Benzylsuccinate synthase activating enzyme: a minibinder interface, mutation by mutation

The target is benzylsuccinate synthase activating enzyme, from Bacteria; the chain used here may be one domain of it.

Target sequence: MGKGFNLKISKNRCKGCGLCIEVCPQKTLKLSTMFNESGYHFVEISEDNCKGCKRCTIICPDTAIEIFLEEDVKHVDIKNETSK

Starting binder sequence: SIRAHIAAHIRRHVRLLELMESSLDYPAINRLNRANVRALRRVSRRHVRRTGSARSVLRYIRRGLRRARRAGDIDATHGYMRLLHIVRDVAAQ

A model of the two together, with the target as the first chain:
């Protein structure tokens, strides 16, 4: 498995302002059609193309997005199955 | 003052971007980012309680945003956009 970057999104901290989507040069993120516990459409990962620029982490006014190096979890679970 | 805190927030925002480009200590960077936002929220709440309004602060932030955009300073522009959202959120409470 190659190394990558993992974005941890605290969905219930997100208020759906869209700034992270605007600043991401890779268009990694989108607004979900679902609502979090506070009634906001939260941001989620829509593409597996993050290059680790960290702008989304720092732009978020609610500090809902954190970045770190991806661990080798892909050896354990294959995501081509239907997941919820 | 609230304006001094805003200036400090922008400086820390730019420094955090630089640190993340050169450092893998992501827990420290994430912690510093949370502290920066938390500090601004505290100061903004105090200001609104004392004065009854965020209008002058929002106006100041919007002026800073316009200057940063005209200068083509992407990092400062994003910092001001973030500030605007934080202060608006506090004002809506």
């Amino acid at each position: 498995m190659g190394k990558g970057f993992n974005l941890k999104i605290s969905k219930n901290r997100c208020k759906g302002c869209g700034l992270c989507i605007e600043v991401c040069p890779q268009k990694t993120l989108k607004l979900s059609t679902m609502f979090n516990e506070s009634g906001y459409h939260f941001v989620e990962i829509s593409e597996d193309n993050c290059k680790g620029c960290k702008r989304c982490t720092i732009i978020c006014p609610d500090t809902a997005i954190e970045i770190f190096l991806e661990e080798d979890v892909k050896h354990v679970d294959i995501k081509n199955e239907t997941s919820k | 003052s609230i304006r001094a805190h805003i200036a400090a927030h922008i400086r820390r925002h730019v420094r955090l971007l630089e640190l993340m480009e050169s450092s893998l200590d992501y827990p420290a960077i994430n912690r510093l980012n949370r502290a920066n936002v938390r500090a601004l929220r505290r100061v903004s709440r105090r200001h609104v309680r004392r004065t009854g309004s965020a209008r002058s602060v929002l106006r100041y932030i919007r002026r800073g945003l316009r200057r940063a955009r005209r200068a083509g300073d992407i990092d400062a522009t994003h910092g001001y956009m973030r500030l605007l959202h934080i202060v608006r959120d506090v004002a809506a409470q």

All structures and all effects on binding described here were computed from models and their interface scores; none was measured by experiment.

1. The starting design is the first working design, the one each mutant is compared with. Its I86, on helix 4 of the binder, rests against P61, a proline in a loop of the target. What happens when this greasy side chain becomes a larger aromatic one with a hydroxyl group, in I86Y? The mutant is predicted to bind more weakly, so the working design keeps I86. In the model, Y86 only grazes P61, and the binder's R41 loses its hydrogen bond to the backbone of that same proline. Tyrosine is probably too bulky to settle here as isoleucine does.

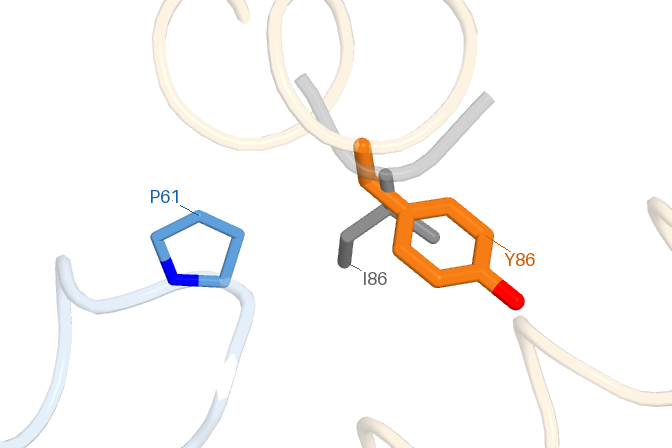
Close-up of I86Y, with the old side chain in gray, the new one in orange and the target's P61 in blue. Each close-up shows one of several predicted models, with close polar atoms joined by dashes; only those that persist from model to model count as bonds in the text.

2. Suppose the same position shrinks instead. I86V trims the side chain slightly but keeps it branched and nonpolar, facing the target's P61. How much does the lost bulk matter? Hardly at all: the predicted binding is about the same, and the mutation is not carried forward. V86 still sits against P61, which is likely why so small a trim goes unnoticed.

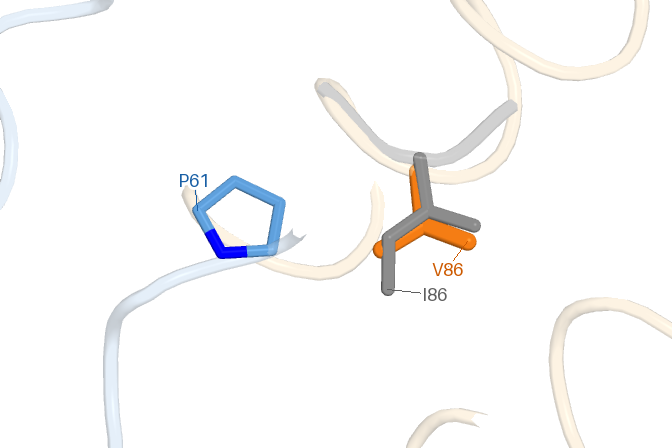
Close-up of I86V beside the target's P61.

3. R41, on helix 2 of the binder, uses its side chain to hydrogen-bond to the backbone of the target's P61 and to form a salt bridge with D62, the next residue in that loop. Can lysine, which is also positively charged, take over in R41K? Predicted binding is essentially unchanged, and R41 stays in the working design. Yet K41 makes neither of the old polar contacts and touches P61 only lightly. Keeping a positive charge near D62 may be enough, though the contacts alone do not explain the result.

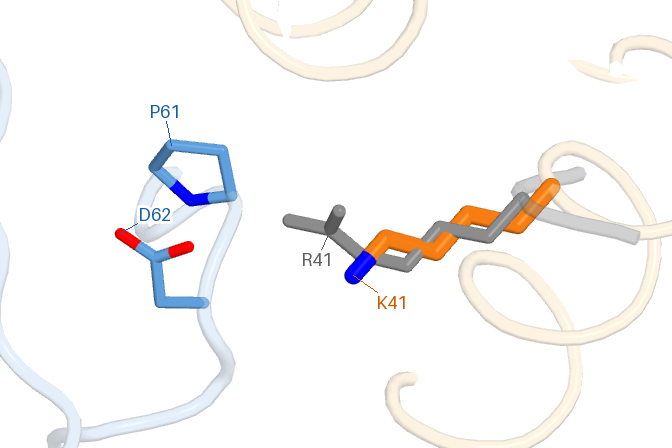
Close-up of R41K, with the target's P61 and D62.

4. On helix 4, the binder's M81 lies against L19, a leucine in a helix of the target. What does M81A cost, given that it removes most of the side chain? Nothing appreciable, according to the prediction, and the working design remains as it was. A81 has only a faint contact with L19, so the methionine's reach probably contributes little to the computed binding.

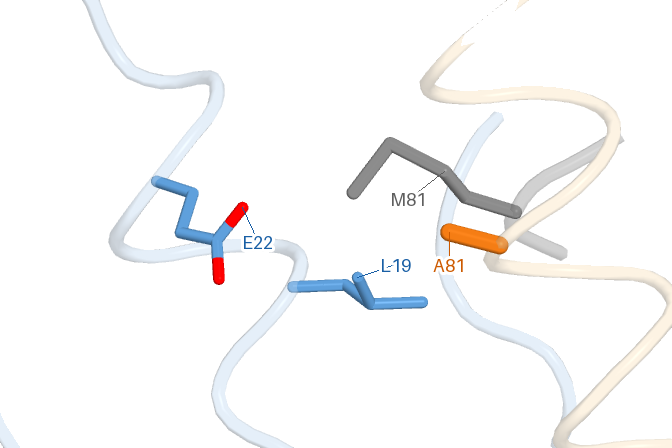
Close-up of M81A, with the target's L19 and E22.

5. R34, on helix 2 of the binder, touches T63 in a target loop and forms a salt bridge with E66 on a target strand. Does it matter which positively charged residue does this job? R34K tests the point, and the mutant is predicted to bind about as tightly as the working design, which is kept. K34 still touches T63 and still pairs with E66, which it now also packs against. Elsewhere, the binder's R41 loses its contacts with P61 and D62. The retained charge at position 34 plausibly accounts for the steady result.

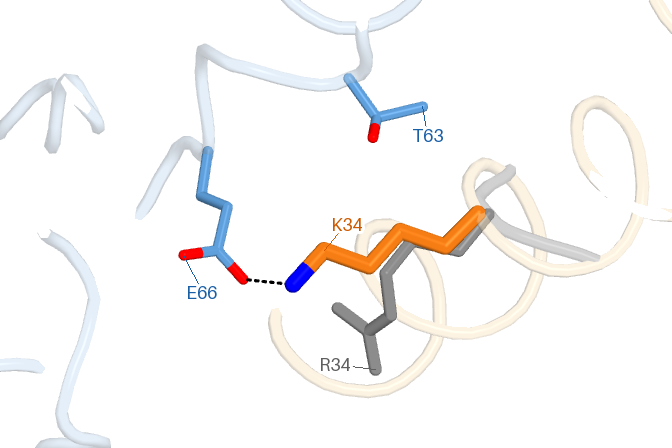
Close-up of R34K, with the old binder laid onto the new pose, and the target's T63 and E66.

6. What if the charge at position 34 goes altogether? R34V puts a short, nonpolar side chain where arginine had touched T63 and paired with the target's E66. Again the predicted binding barely moves, and R34 is retained. V34 keeps the contact with T63 but cannot form the salt bridge. That bridge therefore seems to add little to the computed binding in this setting, perhaps because it lies where water can compete for the charges.

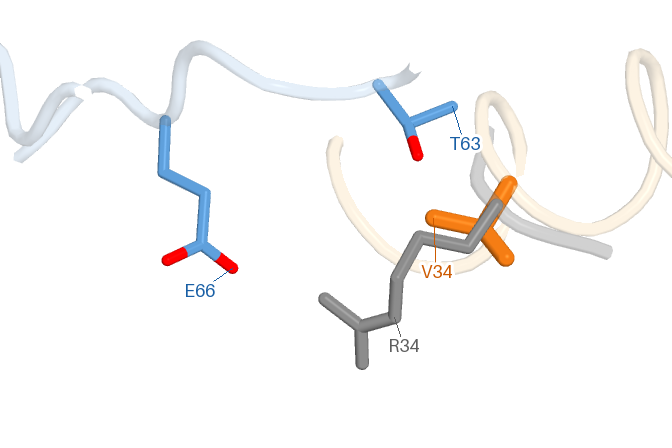
Close-up of R34V, with the target's T63 and E66.

7. Back at position 86, I86L keeps the size and greasiness of isoleucine but changes the branching. Does the contact with the target's P61 survive, and does it need to? The mutant is predicted to bind about equally well, and the working design does not change. L86 now makes only slight contact with P61, much as Y86 did in the first mutant. Losing that contact therefore cannot by itself explain the tyrosine's penalty; its extra bulk remains the likelier reason.

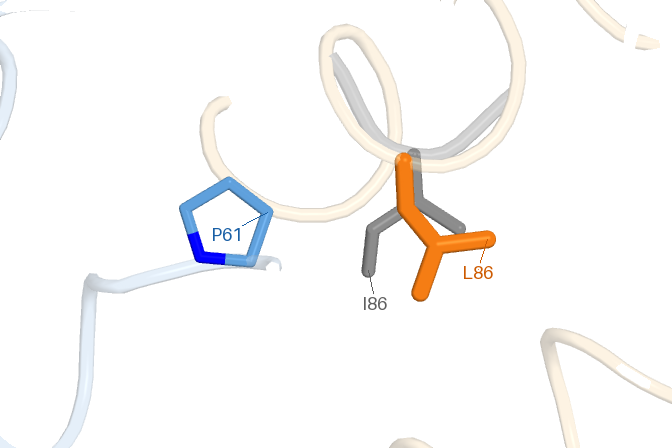
Close-up of I86L beside the target's P61.

8. One residue earlier on helix 4, the binder's H85 lies against three target residues: C17 and P61 in loops, and L19 in a helix. How does a larger aromatic side chain fare in H85Y? This mutant is predicted to bind more tightly, and it becomes the working design. Y85 touches the same three residues, so the list of contacts does not show where the gain comes from. A reasonable inference is that tyrosine's larger ring covers more of this mostly nonpolar surface than histidine's does.

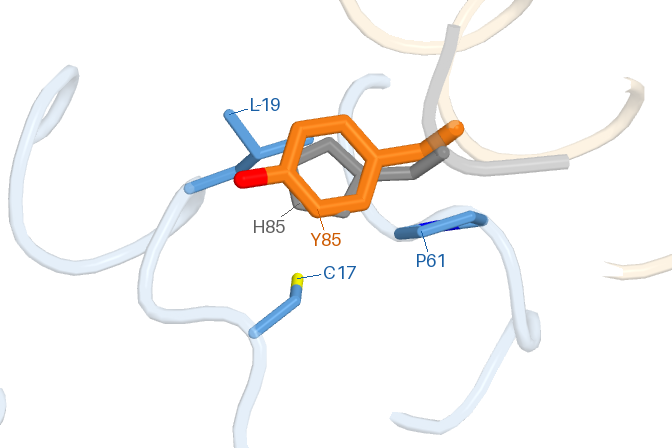
Close-up of H85Y, with the target's C17, L19 and P61.

9. With Y85 in place, the binder's R41 still hydrogen-bonds to the backbone of P61 and pairs with the target's D62. What follows from reversing its charge, in R41E? The mutant is predicted to bind more weakly and is set aside. E41 has no lasting contact with the target, and there are small shifts nearby: the binder's M20 trades T57 for R55, Y26 gains F5, and R34 loses T63. Lysine also gave up the arginine's polar contacts, but without a penalty, so the likely problem is a negative charge placed near the negative D62.

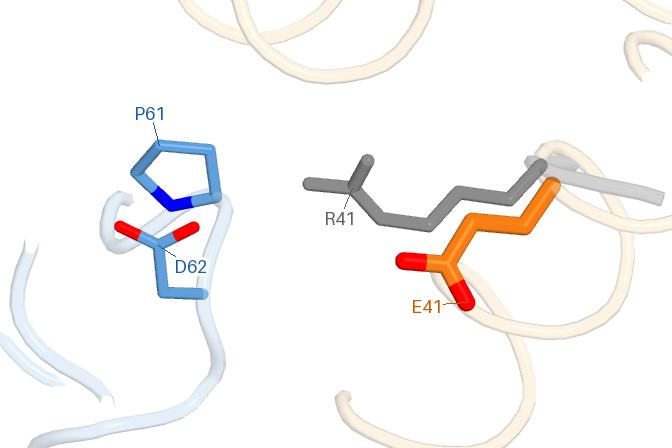
Close-up of R41E, with the target's P61 and D62.

10. Y26, on helix 2 of the binder, lies against K54 in a target loop and I67, F68 and L69 along a target strand. The surface is largely nonpolar, so would leucine serve as well, in Y26L? It is predicted to bind more weakly, and Y26 stays. Curiously, L26 touches all four of those residues and F5 as well; the only listed loss is the contact between the binder's M20 and the target's T57. The contacts do not account for the drop, but leucine lacks the broad aromatic ring, which may matter here.

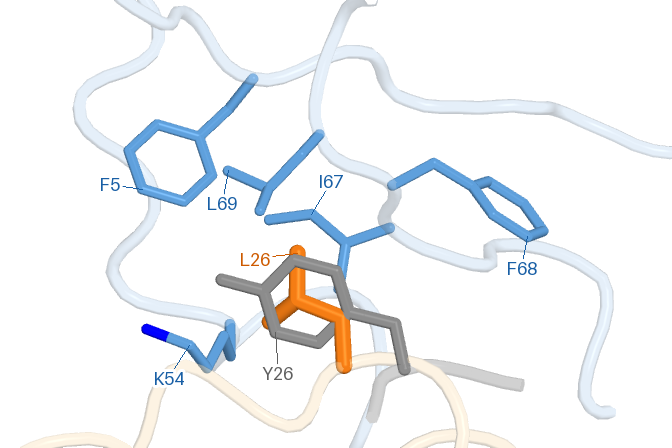
Close-up of Y26L, with the target's F5, K54, I67, F68 and L69.

11. What if that same tyrosine gives way to a long, positively charged side chain, in Y26R? The predicted binding becomes much weaker, and the working design is unchanged. R26 keeps K54 and L69 but loses I67 and F68. The binder's N30 also loses its hydrogen bond to the backbone of I67, while H13 gains a contact with I59. Arginine brings a charge to a greasy strand and to a lysine of like charge, a poor match that probably underlies much of the loss.

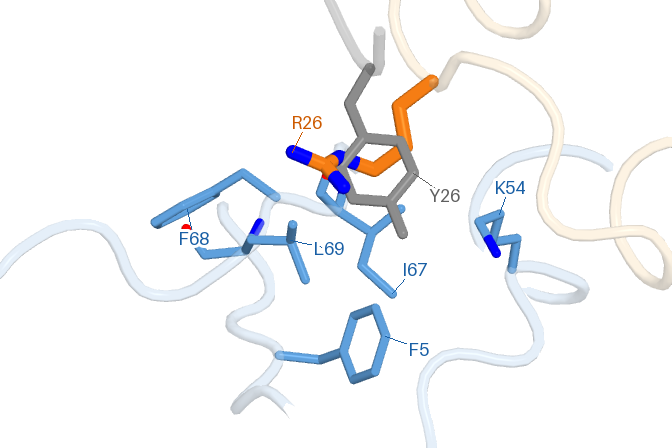
Close-up of Y26R, with the target's F5, K54, I67, F68 and L69.

12. I86Y has been seen before, but beside H85. Now its neighbor is Y85, and I86 still rests on the target's P61. Does the new background make room for a tyrosine at 86? It does not: the mutant is predicted to bind much more weakly, and I86 is kept. Y86 again just brushes P61, and this time the binder's R41 loses both its hydrogen bond to P61 and its salt bridge with D62. As before, the likely reason is that the side chain is too large for its place.

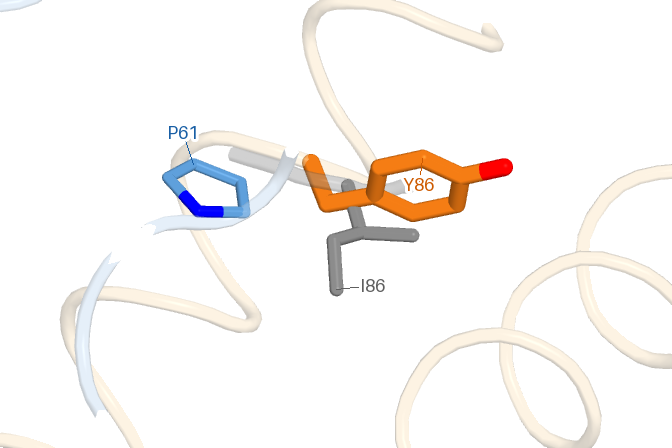
Close-up of I86Y in the design carrying Y85, with the target's P61.

13. Further up helix 4, the binder's H78 touches V23 and I59, both in helices of the target. A positively charged target residue, R55, is close by. What does a negative side chain do here, in H78E? The mutant is predicted to bind more tightly and becomes the new working design. E78 keeps V23 and I59, and adds both packing and a salt bridge with R55; the binder's M81 also gains a contact with E22. The attraction between opposite charges is the natural explanation.

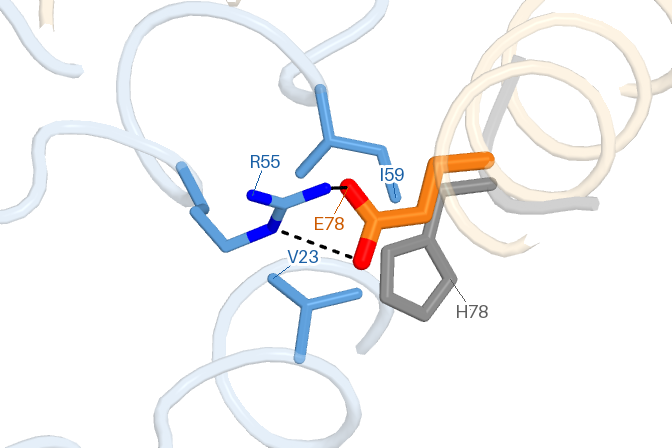
Close-up of H78E, with the target's V23, R55 and I59.

14. R82, also on helix 4 of the binder, uses its side chain to hydrogen-bond to the backbone of the target's I58, and packs against I58, I59 and P61. Could an aromatic ring do better on these nonpolar neighbors, in R82Y? It is predicted to bind much more weakly, so R82 remains. Y82 touches I59, C60 and P61 but loses the hydrogen bond. Nearby, the binder's N33 loses I58, while I29 gains K54, V37 gains P61 and Y85 gains a hydrogen bond to D62. These gains do not rescue the mutant; the lost hydrogen bond to the backbone is a likely part of the cost.

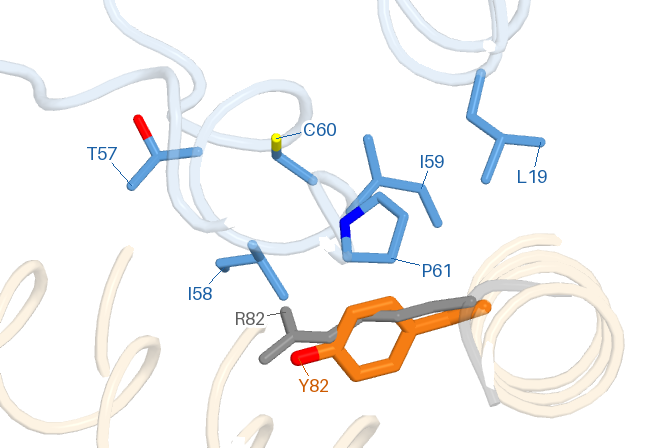
Close-up of R82Y, with the target's L19, T57, I58, I59, C60 and P61.

15. Position 34 on helix 2 has accepted lysine and valine with little change. Does it accept a large aromatic too, when R34Y replaces the arginine that touches T63 and pairs with the target's E66? This mutant is predicted to bind more weakly and goes no further. Y34 keeps T63 but not the salt bridge, and the binder's M81 loses E22. Valine also lacked the salt bridge and paid no clear price, so tyrosine's bulk is the better suspect, although the two were tried in different backgrounds.

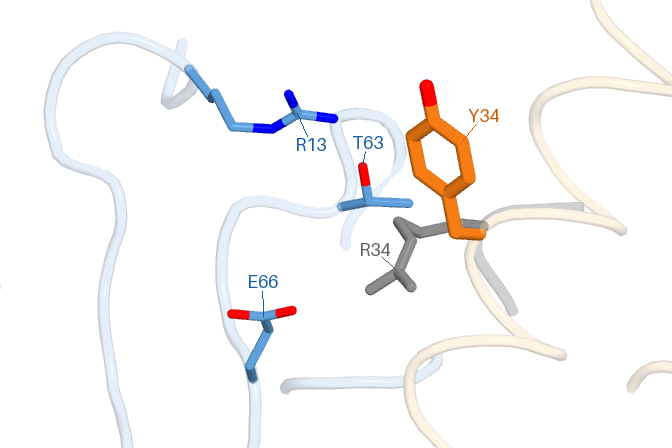
Close-up of R34Y, with the target's R13, T63 and E66.

16. Three mutations now come together, N30D/E78D/R82F. In the working design, the binder's N30 packs on E66 and hydrogen-bonds to the backbone of I67; E78 touches V23 and I59 and pairs with R55; R82 hydrogen-bonds to the backbone of I58 and packs on I58, I59 and P61. What is the combined effect? The mutant is predicted to bind much more weakly, and none of the three is kept. D30 sits near the target's E66, a like charge. D78 keeps its salt bridge with R55, while F82 touches I59, C60 and P61 without the hydrogen bond. The binder's R34 gains a hydrogen bond to T63 but comes near R13, another like charge. Repulsion at D30 probably contributes, but the mutant cannot divide the blame.

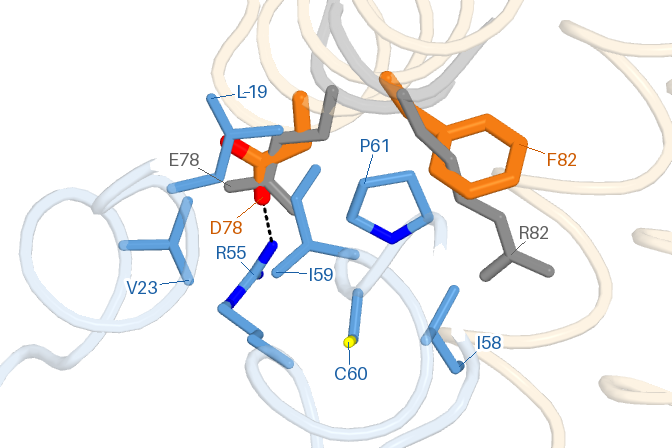
Close-up of R82F and E78D, with the target's L19, V23, R55, I58, I59, C60 and P61.

17. Another triple mutant is L40W/R82N/L83A. The binder's L40, on helix 2, and L83, on helix 4, have no lasting contact with the target, whereas R82 has the hydrogen bond and packing just described. What happens when all three change? The mutant is predicted to bind more tightly and becomes the working design. N82 hydrogen-bonds to the backbone of I59 instead of I58, without the arginine's packing; W40 and A83 still do not touch the target, and M81 loses E22. A small polar side chain evidently can reach the backbone here, but the gain cannot be assigned to any one of the three mutations.

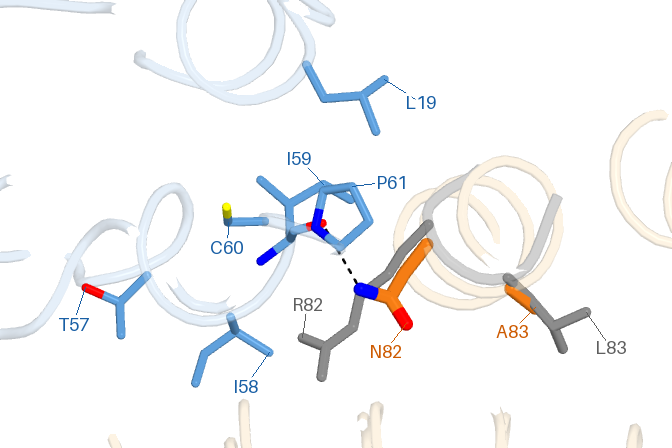
Close-up of R82N and L83A, with the target's L19, T57, I58, I59, C60 and P61.

That triple mutant is the best design overall. It carries L40W, H78E, R82N, L83A and H85Y, and is predicted to bind far more tightly than the starting design, with a confidently modelled interface.

Final binder sequence: SIRAHIAAHIRRHVRLLELMESSLDYPAINRLNRANVRAWRRVSRRHVRRTGSARSVLRYIRRGLRRARRAGDIDATEGYMNALYIVRDVAAQ

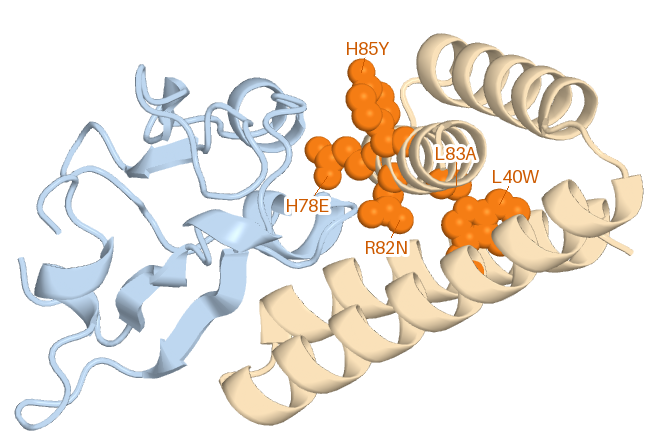
The whole final complex, with the target in pale blue, the binder in pale orange and the side chains that differ from the start as orange spheres.

What, then, does this target want from a binder, as far as the predictions go? Along its strand at I67, F68 and L69, they favor an aromatic side chain, Y26; leucine is weaker and arginine much weaker. Near C17, L19 and P61 they favor tyrosine over histidine at position 85. The very next position, 86, wants a modest nonpolar residue: isoleucine, valine and leucine are about equal, and tyrosine fails twice.

Charge should answer charge. Glutamate at 78 suits the target's R55, and a positive residue at 41 suits D62, where glutamate is unfavorable. Position 34 is more forgiving: arginine, lysine and valine come out alike, but tyrosine does not. Aspartate at 30, close to E66, is best avoided, though it was seen only in company.

At 82, the predictions point to a side chain that can hydrogen-bond to the backbone around I58 and I59. Asparagine does so in the best design, though its own share of the gain is unknown; tyrosine is much weaker, and phenylalanine appears only in a poor triple mutant. M81 can be cut to alanine at little predicted cost. The binder's H13, L16, L17 and M20, which gather around I58, and N33, which hydrogen-bonds to the backbone of T57, belong to the final interface but were never varied, so their importance remains open.